Designing a minibinder against nucleoside 2-deoxyribosyltransferase

The target was nucleoside 2-deoxyribosyltransferase: MMKFYIAGPVSGQPNHNAEAFKSVADQITDSGNAALYTSLLPKGMSEPEYMKFAHAMLEVCDVVVLLPRWSMSEGATAEFHWAVKLGKKIVRQEHLPLIFRHWHKRDILLQEATQEVLGMVSGSRLNRQTSSVSHTNV

The starting minibinder was: SEEEEEELKYYEKYLKKVEKIAKLNPKAAKVFARLFEKFRKEDNASIAEAYHIMTDVWKAIYNKLIEEKKKKQ

The two are predicted to dock like this:
Amino acid sequence: MMKFYIAGPVSGQPNHNAEAFKSVADQITDSGNAALYTSLLPKGMSEPEYMKFAHAMLEVCDVVVLLPRWSMSEGATAEFHWAVKLGKKIVRQEHLPLIFRHWHKRDILLQEATQEVLGMVSGSRLNRQTSSVSHTNV
Amino acid sequence: SEEEEEELKYYEKYLKKVEKIAKLNPKAAKVFARLFEKFRKEDNASIAEAYHIMTDVWKAIYNKLIEEKKKKQ
Repeated sequence: MMKFYIAGPVSGQPNHNAEAFKSVADQITDSGNAALYTSLLPKGMSEPEYMKFAHAMLEVCDVVVLLPRWSMSEGATAEFHWAVKLGKKIVRQEHLPLIFRHWHKRDILLQEATQEVLGMVSGSRLNRQTSSVSHTNV
Repeated sequence: SEEEEEELKYYEKYLKKVEKIAKLNPKAAKVFARLFEKFRKEDNASIAEAYHIMTDVWKAIYNKLIEEKKKKQ
């Protein structure tokens, strides 16, 4: 199960853009994953208080999902730059089906590539001392 | 068709990424190409789909090769 943070415009949108957030959140939950976004929080808090919760959600998430026109929102733009600093995977919402379908395989391939290249770069000295290392995860 | 043009576009982008790794380490480029094709075949993925997913794999290989090059300097 992965955690997705949804970033997008809220202020100045009809109904605080709730339909756009819910549509993406439903895709995420229908895929068996967790959706994190600030419009689930109680009303009546200050903007700094909402930002503290948003920051926590960004820190724990695996992927940041960008709604349309996110770059026109000061909040979503701030969240984007913070996600970059945290090293989070950032995707636009139209690519979610690709992530749901292939994420586990991507992790396996990433591990396999890292091990093969690491062994290749330093492995000539190590391979002479270690008889064999087999890769069994595929 | 638009689908065929998109596949060609991403195939050309893929080849440029393979070449960039190959300039640093030809054997590492072969690893990336093999894993790219393995993903395409096992997951029945289009070239465009494989390109988007395998970008992270490419970055990991590239960053490792760059780190090793800096150690030689």

Every structure and outcome here came from computational prediction, and none was confirmed by experiment.

The first mutant was L35K, and predicted affinity fell. In the binder's second helix, L35 had rested against the target's L109, E112 and A113. With lysine there, the binder could not be placed reliably, possibly because a charged side chain suited this partly nonpolar patch poorly. The starting design remained the incumbent, the best so far.

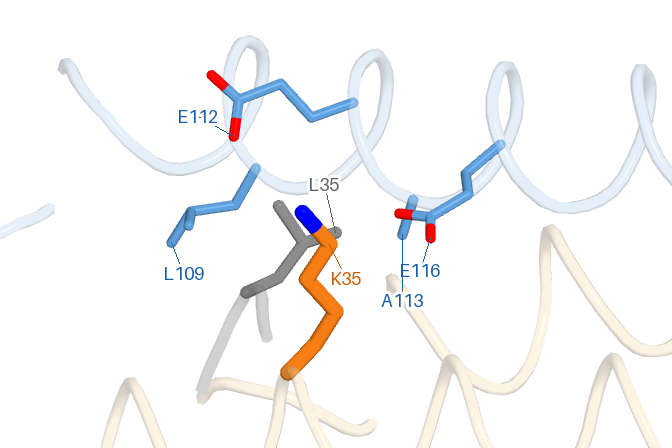
L35K near target L109, E112, A113 and E116, with the old side chain gray, the new one orange and target residues blue. These views use one predicted model apiece and draw its polar contacts as dashes; the text follows the consensus of the predictions, so the two can differ.

K27E+L35N was also expected to be a weaker binder. The mutations replaced a lysine lying against target M120 and the same leucine, and no dependable binding mode emerged. Losing hydrophobic contact at position 35 would explain both this result and the previous one, although K27E may have contributed.

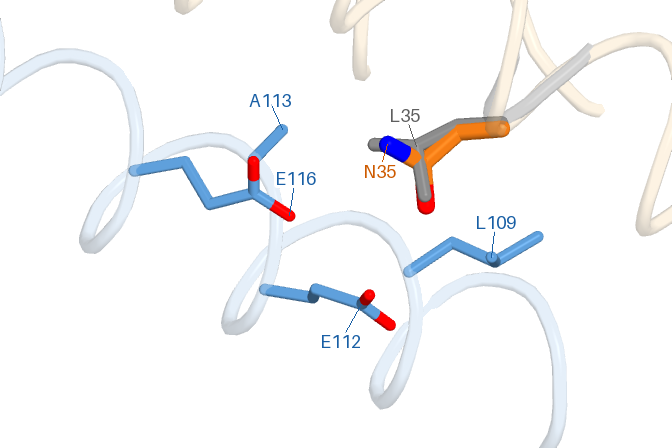
L35N, laid onto the earlier pose, near target L109, E112, A113 and E116.

With K38R+H52F, the modelled interface improved. Arginine kept the salt bridge that lysine had made to target E112. In the binder's third helix, H52 had touched target L98, whereas F52 reached H95 and I99 as well. Broader hydrophobic packing was a plausible cause, though neither mutation was tested alone. Both were carried forward in the new incumbent.

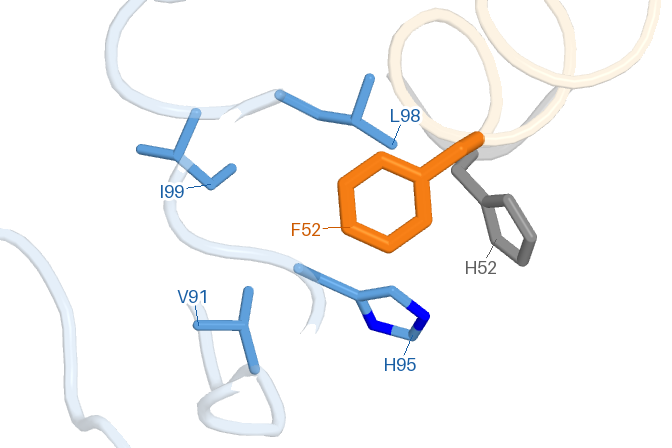
H52F beside target V91, H95, L98 and I99.

V31R+E49Y sent predicted affinity sharply down. Binder V31 had sat against target E116, while binder E49 had touched target L98 and paired with R101. Tyrosine could not preserve that salt bridge, and arginine needed far more room than valine, but without a reliable pose either explanation was tentative.

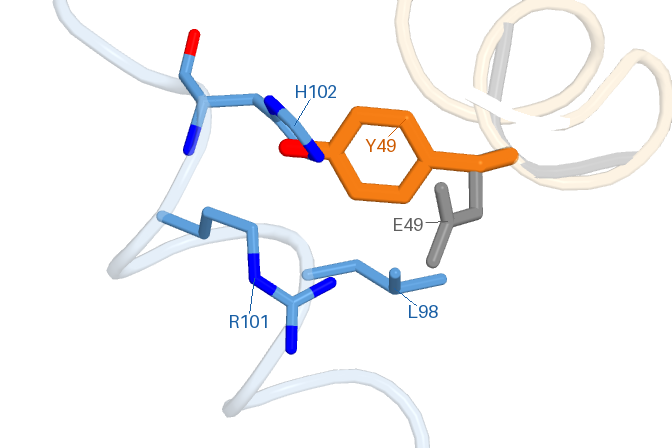
E49Y, laid onto the earlier pose, near target L98, R101 and H102.

D43Y+I53L+I61R was expected to reduce affinity greatly. Binder D43 had hydrogen-bonded to target H102 and formed a salt bridge with K105. Binder I53 had met target H102 and R106, and binder I61 had covered target A113 and V117. The mutant's placement was uncertain. Lost polar pairing and a new charge on a nonpolar surface were both possible causes.

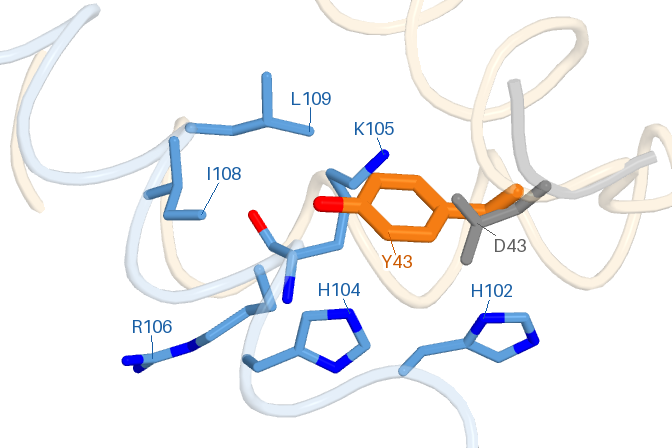
D43Y, laid onto the earlier pose, near target H102, K105, R106 and L109.

I21L left predicted affinity essentially unchanged. Neither side chain at this first-helix position made consistent contact with the target. Elsewhere, binder F52 gained a backbone hydrogen bond to target K89, and binder E42 lost its salt bridge to target K105. The mutation was not kept.

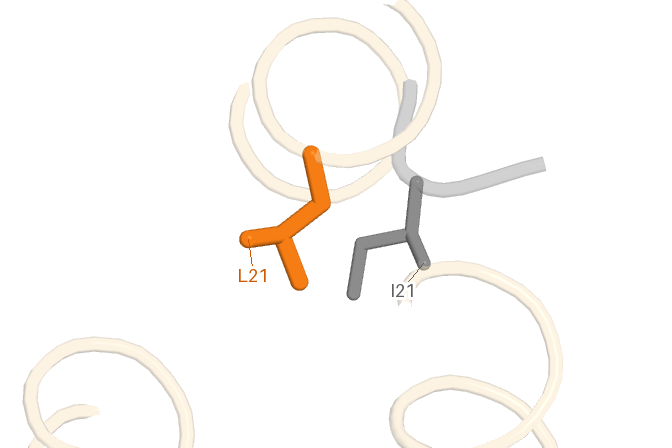
I21L, with no target residue close enough to draw.

The modelled interface deteriorated badly with R38F+E49R+I53V, which had no well-defined position on the target. The first two mutations removed the binder's salt-bridge partners for target E112 and R101, and the third shortened a side chain that had met target H102 and R106. Repulsion between binder R49 and target R101 may have added to the cost.

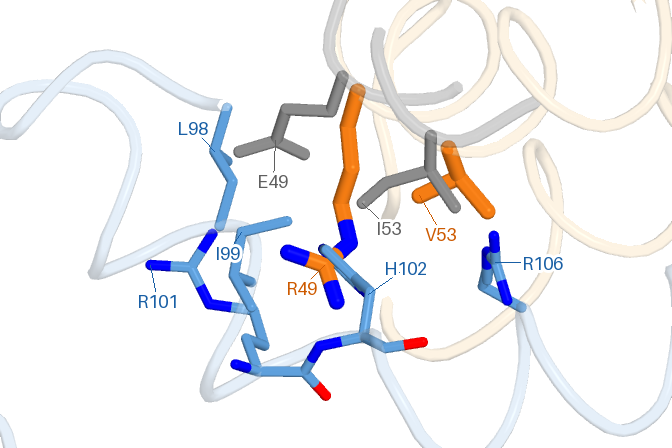
I53V and E49R, laid onto the earlier pose, near target L98, R101, H102 and R106.

E42Q+E49Y+L65F was expected to be a much weaker binder. The binder's E42 and E49 had paired with target K105 and R101, respectively, while its L65 had only grazed target V117 and V121. Neutralizing both acids could have loosened the hold on this basic stretch, though the predicted complex was too uncertain to show it.

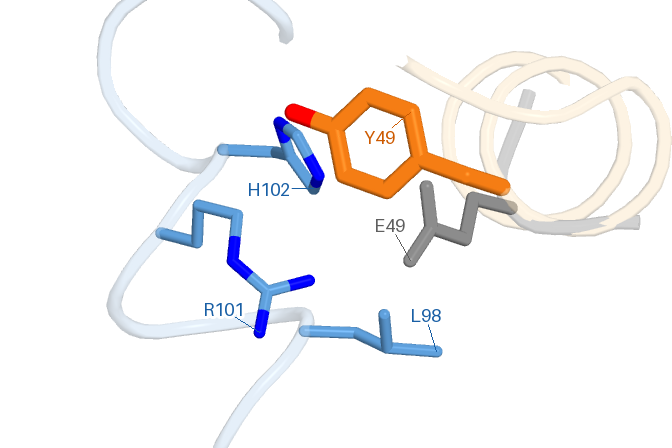
E49Y, overlaid on the earlier pose, beside target L98, R101 and H102.

For D56Q+V57L+E68L, predicted affinity fell steeply. Along the binder's third helix, D56 had formed salt bridges with target K89 and R106, V57 had nestled against target L109 and L110, and E68 had touched target V121. No trustworthy pose remained. The missing charge at 56 or the extra bulk at 57 might have been responsible.

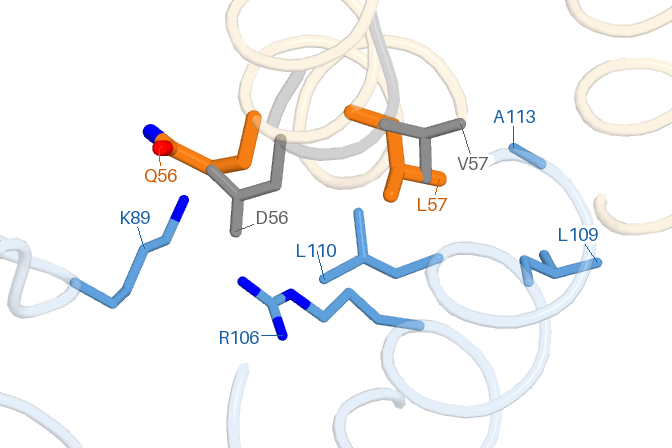
D56Q and V57L, laid onto the earlier pose, near target K89, R106, L109 and L110.

F39W+E68D was expected to reduce affinity. Binder F39 had touched target H102, K105 and L109, and tryptophan kept H102 and L109 but lost K105. Binder D68 still reached target V121. Elsewhere, binder L65 gained contact with target V117, while binder M54 lost target L109, suggesting that the larger ring disturbed nearby packing.

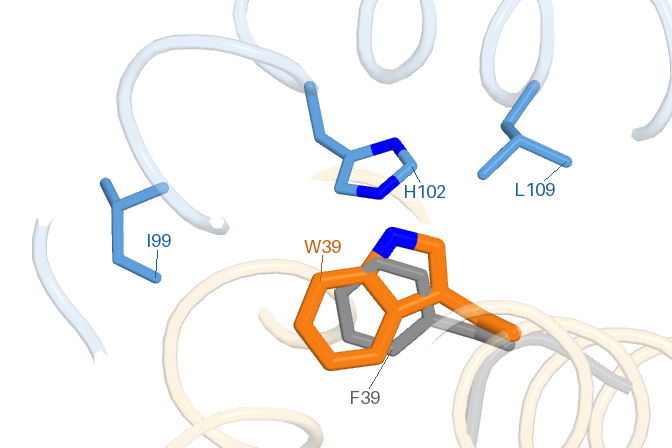
F39W near target I99, H102 and L109, with the old binder laid onto the new pose.

With E6V+K9L+I61F, predicted affinity rose. In the binder's first helix, E6 and K9 had made no lasting contact, but V6 met target R92 and L9 met target V84. Binder F61 added target L110 and T114 to the A113 and V117 that isoleucine had covered.

The pose also shifted. Binder E2 gained hydrogen bonds to the backbone of target R69 and W70, while the binder lost its E42 salt bridge to target K105, its D43 hydrogen bond to target H102 and its F52 contact with target H95. The added nonpolar packing and the newly engaged helix apparently outweighed those losses. No single mutation could be credited, and all three entered the incumbent.

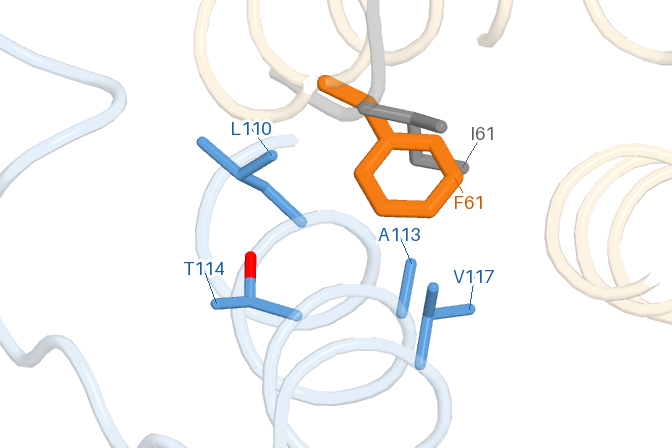
I61F near target L110, A113, T114 and V117, with the old binder laid onto the new pose.

K27F+A45Y made the modelled interface deteriorate. Binder position 27 traded a hydrogen bond to the target's E116 backbone for packing against E116 and V117. In a binder loop, A45 had touched target L98, and tyrosine added contact with target I99 and hydrogen bonds to H102 and the L98 backbone. However, binder E2 lost its hold on target R69 and W70, so local gains may have come at a distant cost.

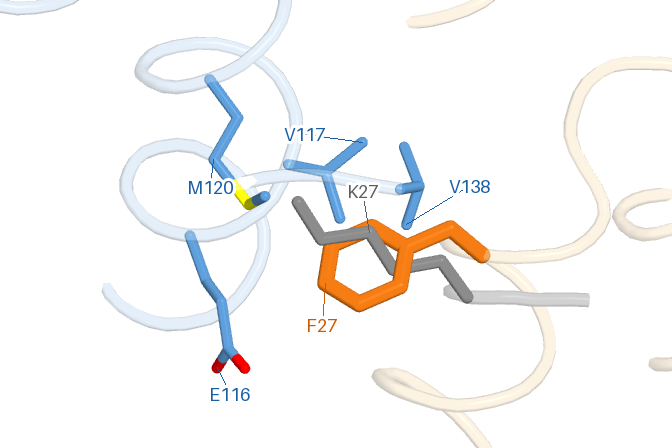
K27F beside target E116, V117, M120 and V138.

Predicted affinity dropped heavily with L35F+I53L. Binder F35 kept leucine's partners, but binder L53 only brushed target I99, H102 and W103, against which isoleucine had packed. Despite some new contacts elsewhere, binder F39 lost target H102, and binder D56 lost its salt bridge to target K89. Both mutations preserved hydrophobic character, so size or branching probably mattered.

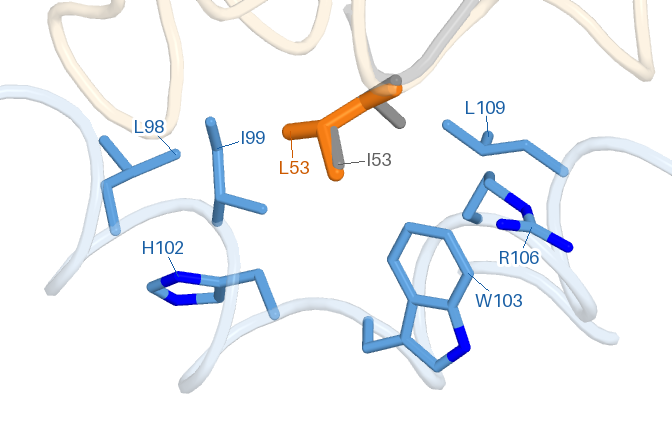
I53L among target L98, I99, H102, W103 and R106.

V6I+F39Q+Y51R was expected to be a far weaker binder. Binder position 6 moved from target R92 to L66, W70 and F80. Binder F39 had lain against target L98 and H102, whereas glutamine merely skimmed K105 and L109. Binder position 51 made no stable target contact before or after. Losing the ring at 39 was a plausible cause, though not an isolated one.

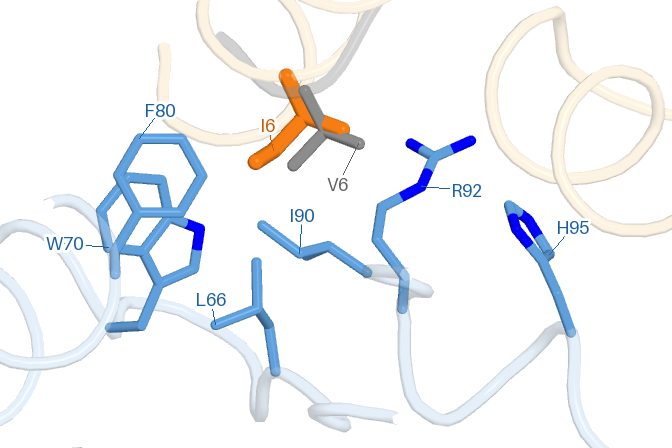
V6I near target L66, W70, F80 and R92.

With E49N+F61K+K64Y, the modelled interface deteriorated severely. Binder E49 had been lying against target H95 and L98, and binder K64 against target L110. The mutant found no convincing arrangement, perhaps because lysine at 61 brought a charge to the largely nonpolar target patch of L110, A113, T114 and V117.

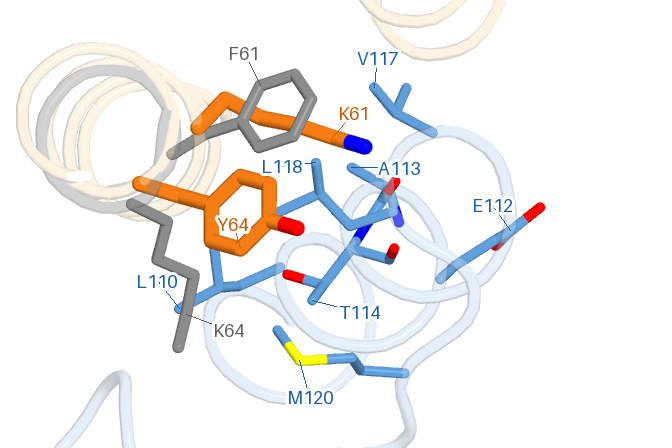
F61K and K64Y, laid onto the earlier pose, near target L110, A113, T114 and V117.

I53Y+K64H brought a large fall in predicted affinity. Binder I53 had fitted against target I99, H102 and W103, and binder K64 had reached target L110. Tyrosine may have been too bulky for the former site, but the pose was unreliable and the histidine's share was unknown.

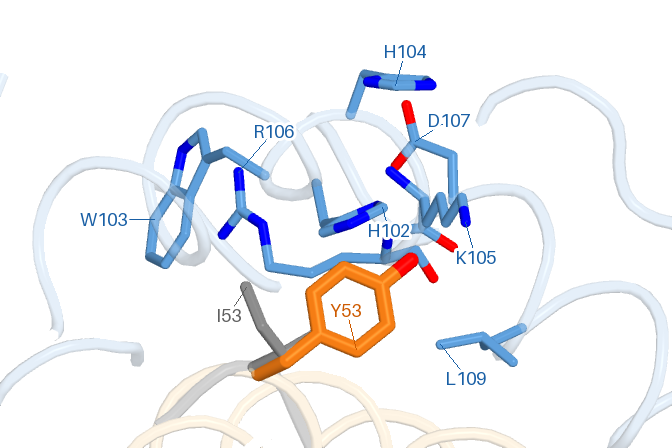
I53Y, laid onto the earlier pose, near target H102, W103, R106 and L109.

R38Y+F39Y+A48E was expected to reduce affinity drastically. It removed the binder's charged partner for target E112, added a hydroxyl to the ring facing target L98 and H102, and put an acid where alanine had just reached target H95. With the binder's placement unresolved, the contacts could not show which change mattered most.

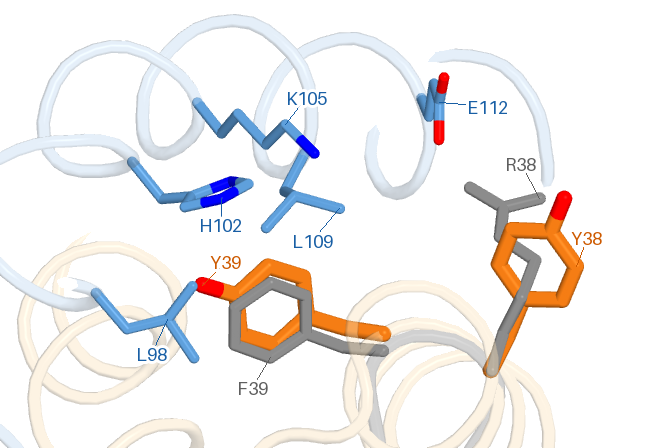
F39Y and R38Y near target L98, H102, K105, L109 and E112.

D43N was expected to enhance affinity. Binder D43 had touched target H102 and formed a salt bridge with K105. Asparagine kept that packing and hydrogen-bonded to both, although binder F61 lost contact with target L110. An amide can both donate and accept hydrogen bonds, which may have suited this histidine and lysine better than a charge did. This mutant became the incumbent.

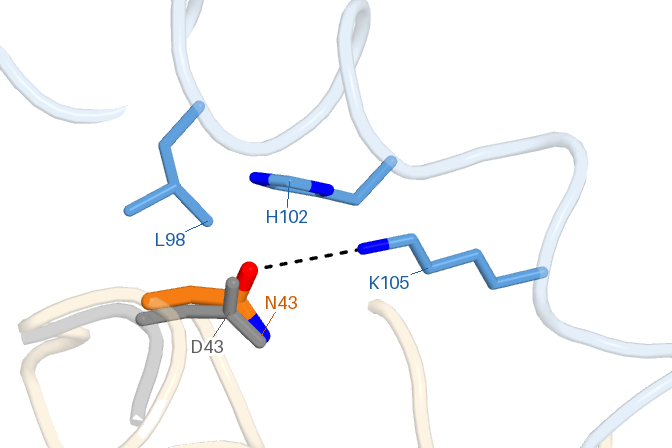
D43N beside target L98, H102 and K105.

With E49Y+F52Y, predicted affinity fell sharply. Binder E49 had rested on target H95 and L98, while binder F52 had occupied a mostly hydrophobic pocket lined by target M2, F4, V63, K89, V91, I99 and W103. The mutant could not be positioned with confidence. Burying a hydroxyl there may have been costly, but every other mutant containing E49Y had also fared poorly.

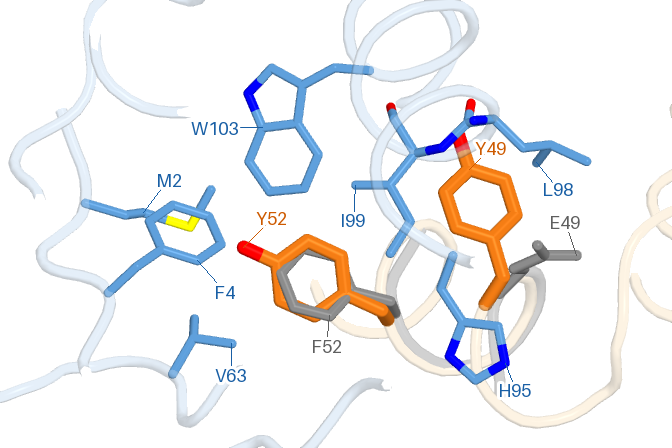
F52Y and E49Y, laid onto the earlier pose, near target M2, F4, V63, H95, L98 and W103.

The best design overall carried E6V+K9L+K38R+D43N+H52F+I61F. It had a confidently modelled interface and was expected to be a much stronger binder than the start.

Its sequence was: SEEEEVELLYYEKYLKKVEKIAKLNPKAAKVFARLFERFRKENNASIAEAYFIMTDVWKAFYNKLIEEKKKKQ

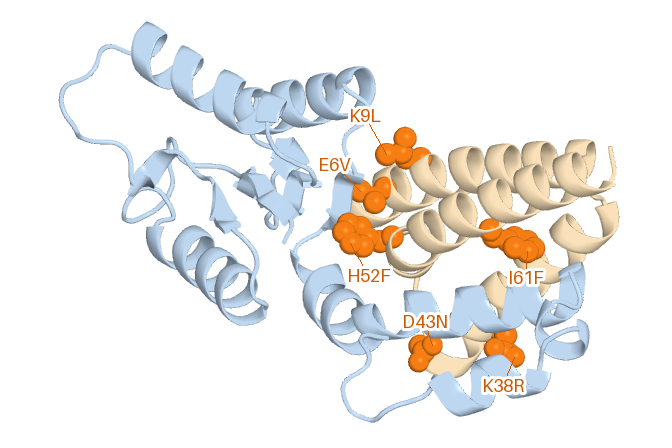
The final complex, with the target pale blue, the binder pale orange and side chains that differ from the start as orange spheres.

The predictions favored a closely fitted hydrophobic center. On the binder, that meant phenylalanine at 52 in the pocket around target F4, V91 and W103, isoleucine at 53 beside it, and phenylalanine at 39 against target L98, H102 and L109. Binder L35, V57 and F61 covered the target helix from L109 to V117. In the binder's first helix, nonpolar residues at 6 and 9 extended the interface to target R92 and V84, while E2 hydrogen-bonded to the target backbone from R69 to S71.

Around that center, the predictions favored matched polar partners: binder R34 and R38 for target E116 and E112, binder D56 for target K89 and R106, and asparagine at 43 for target H102 and K105. That asparagine was the only gain traced to a single mutation.

The predictions disfavored lysine at binder position 35. They also disfavored mutants with a positive charge at 61, a replacement for F39, E49 or I53, tyrosine at 52, or no charge at 38 or 56, although those changes always came with other mutations and are less certain individually. Swaps that looked conservative, or that added local contacts, were not enough to protect the modelled fit of the whole interface.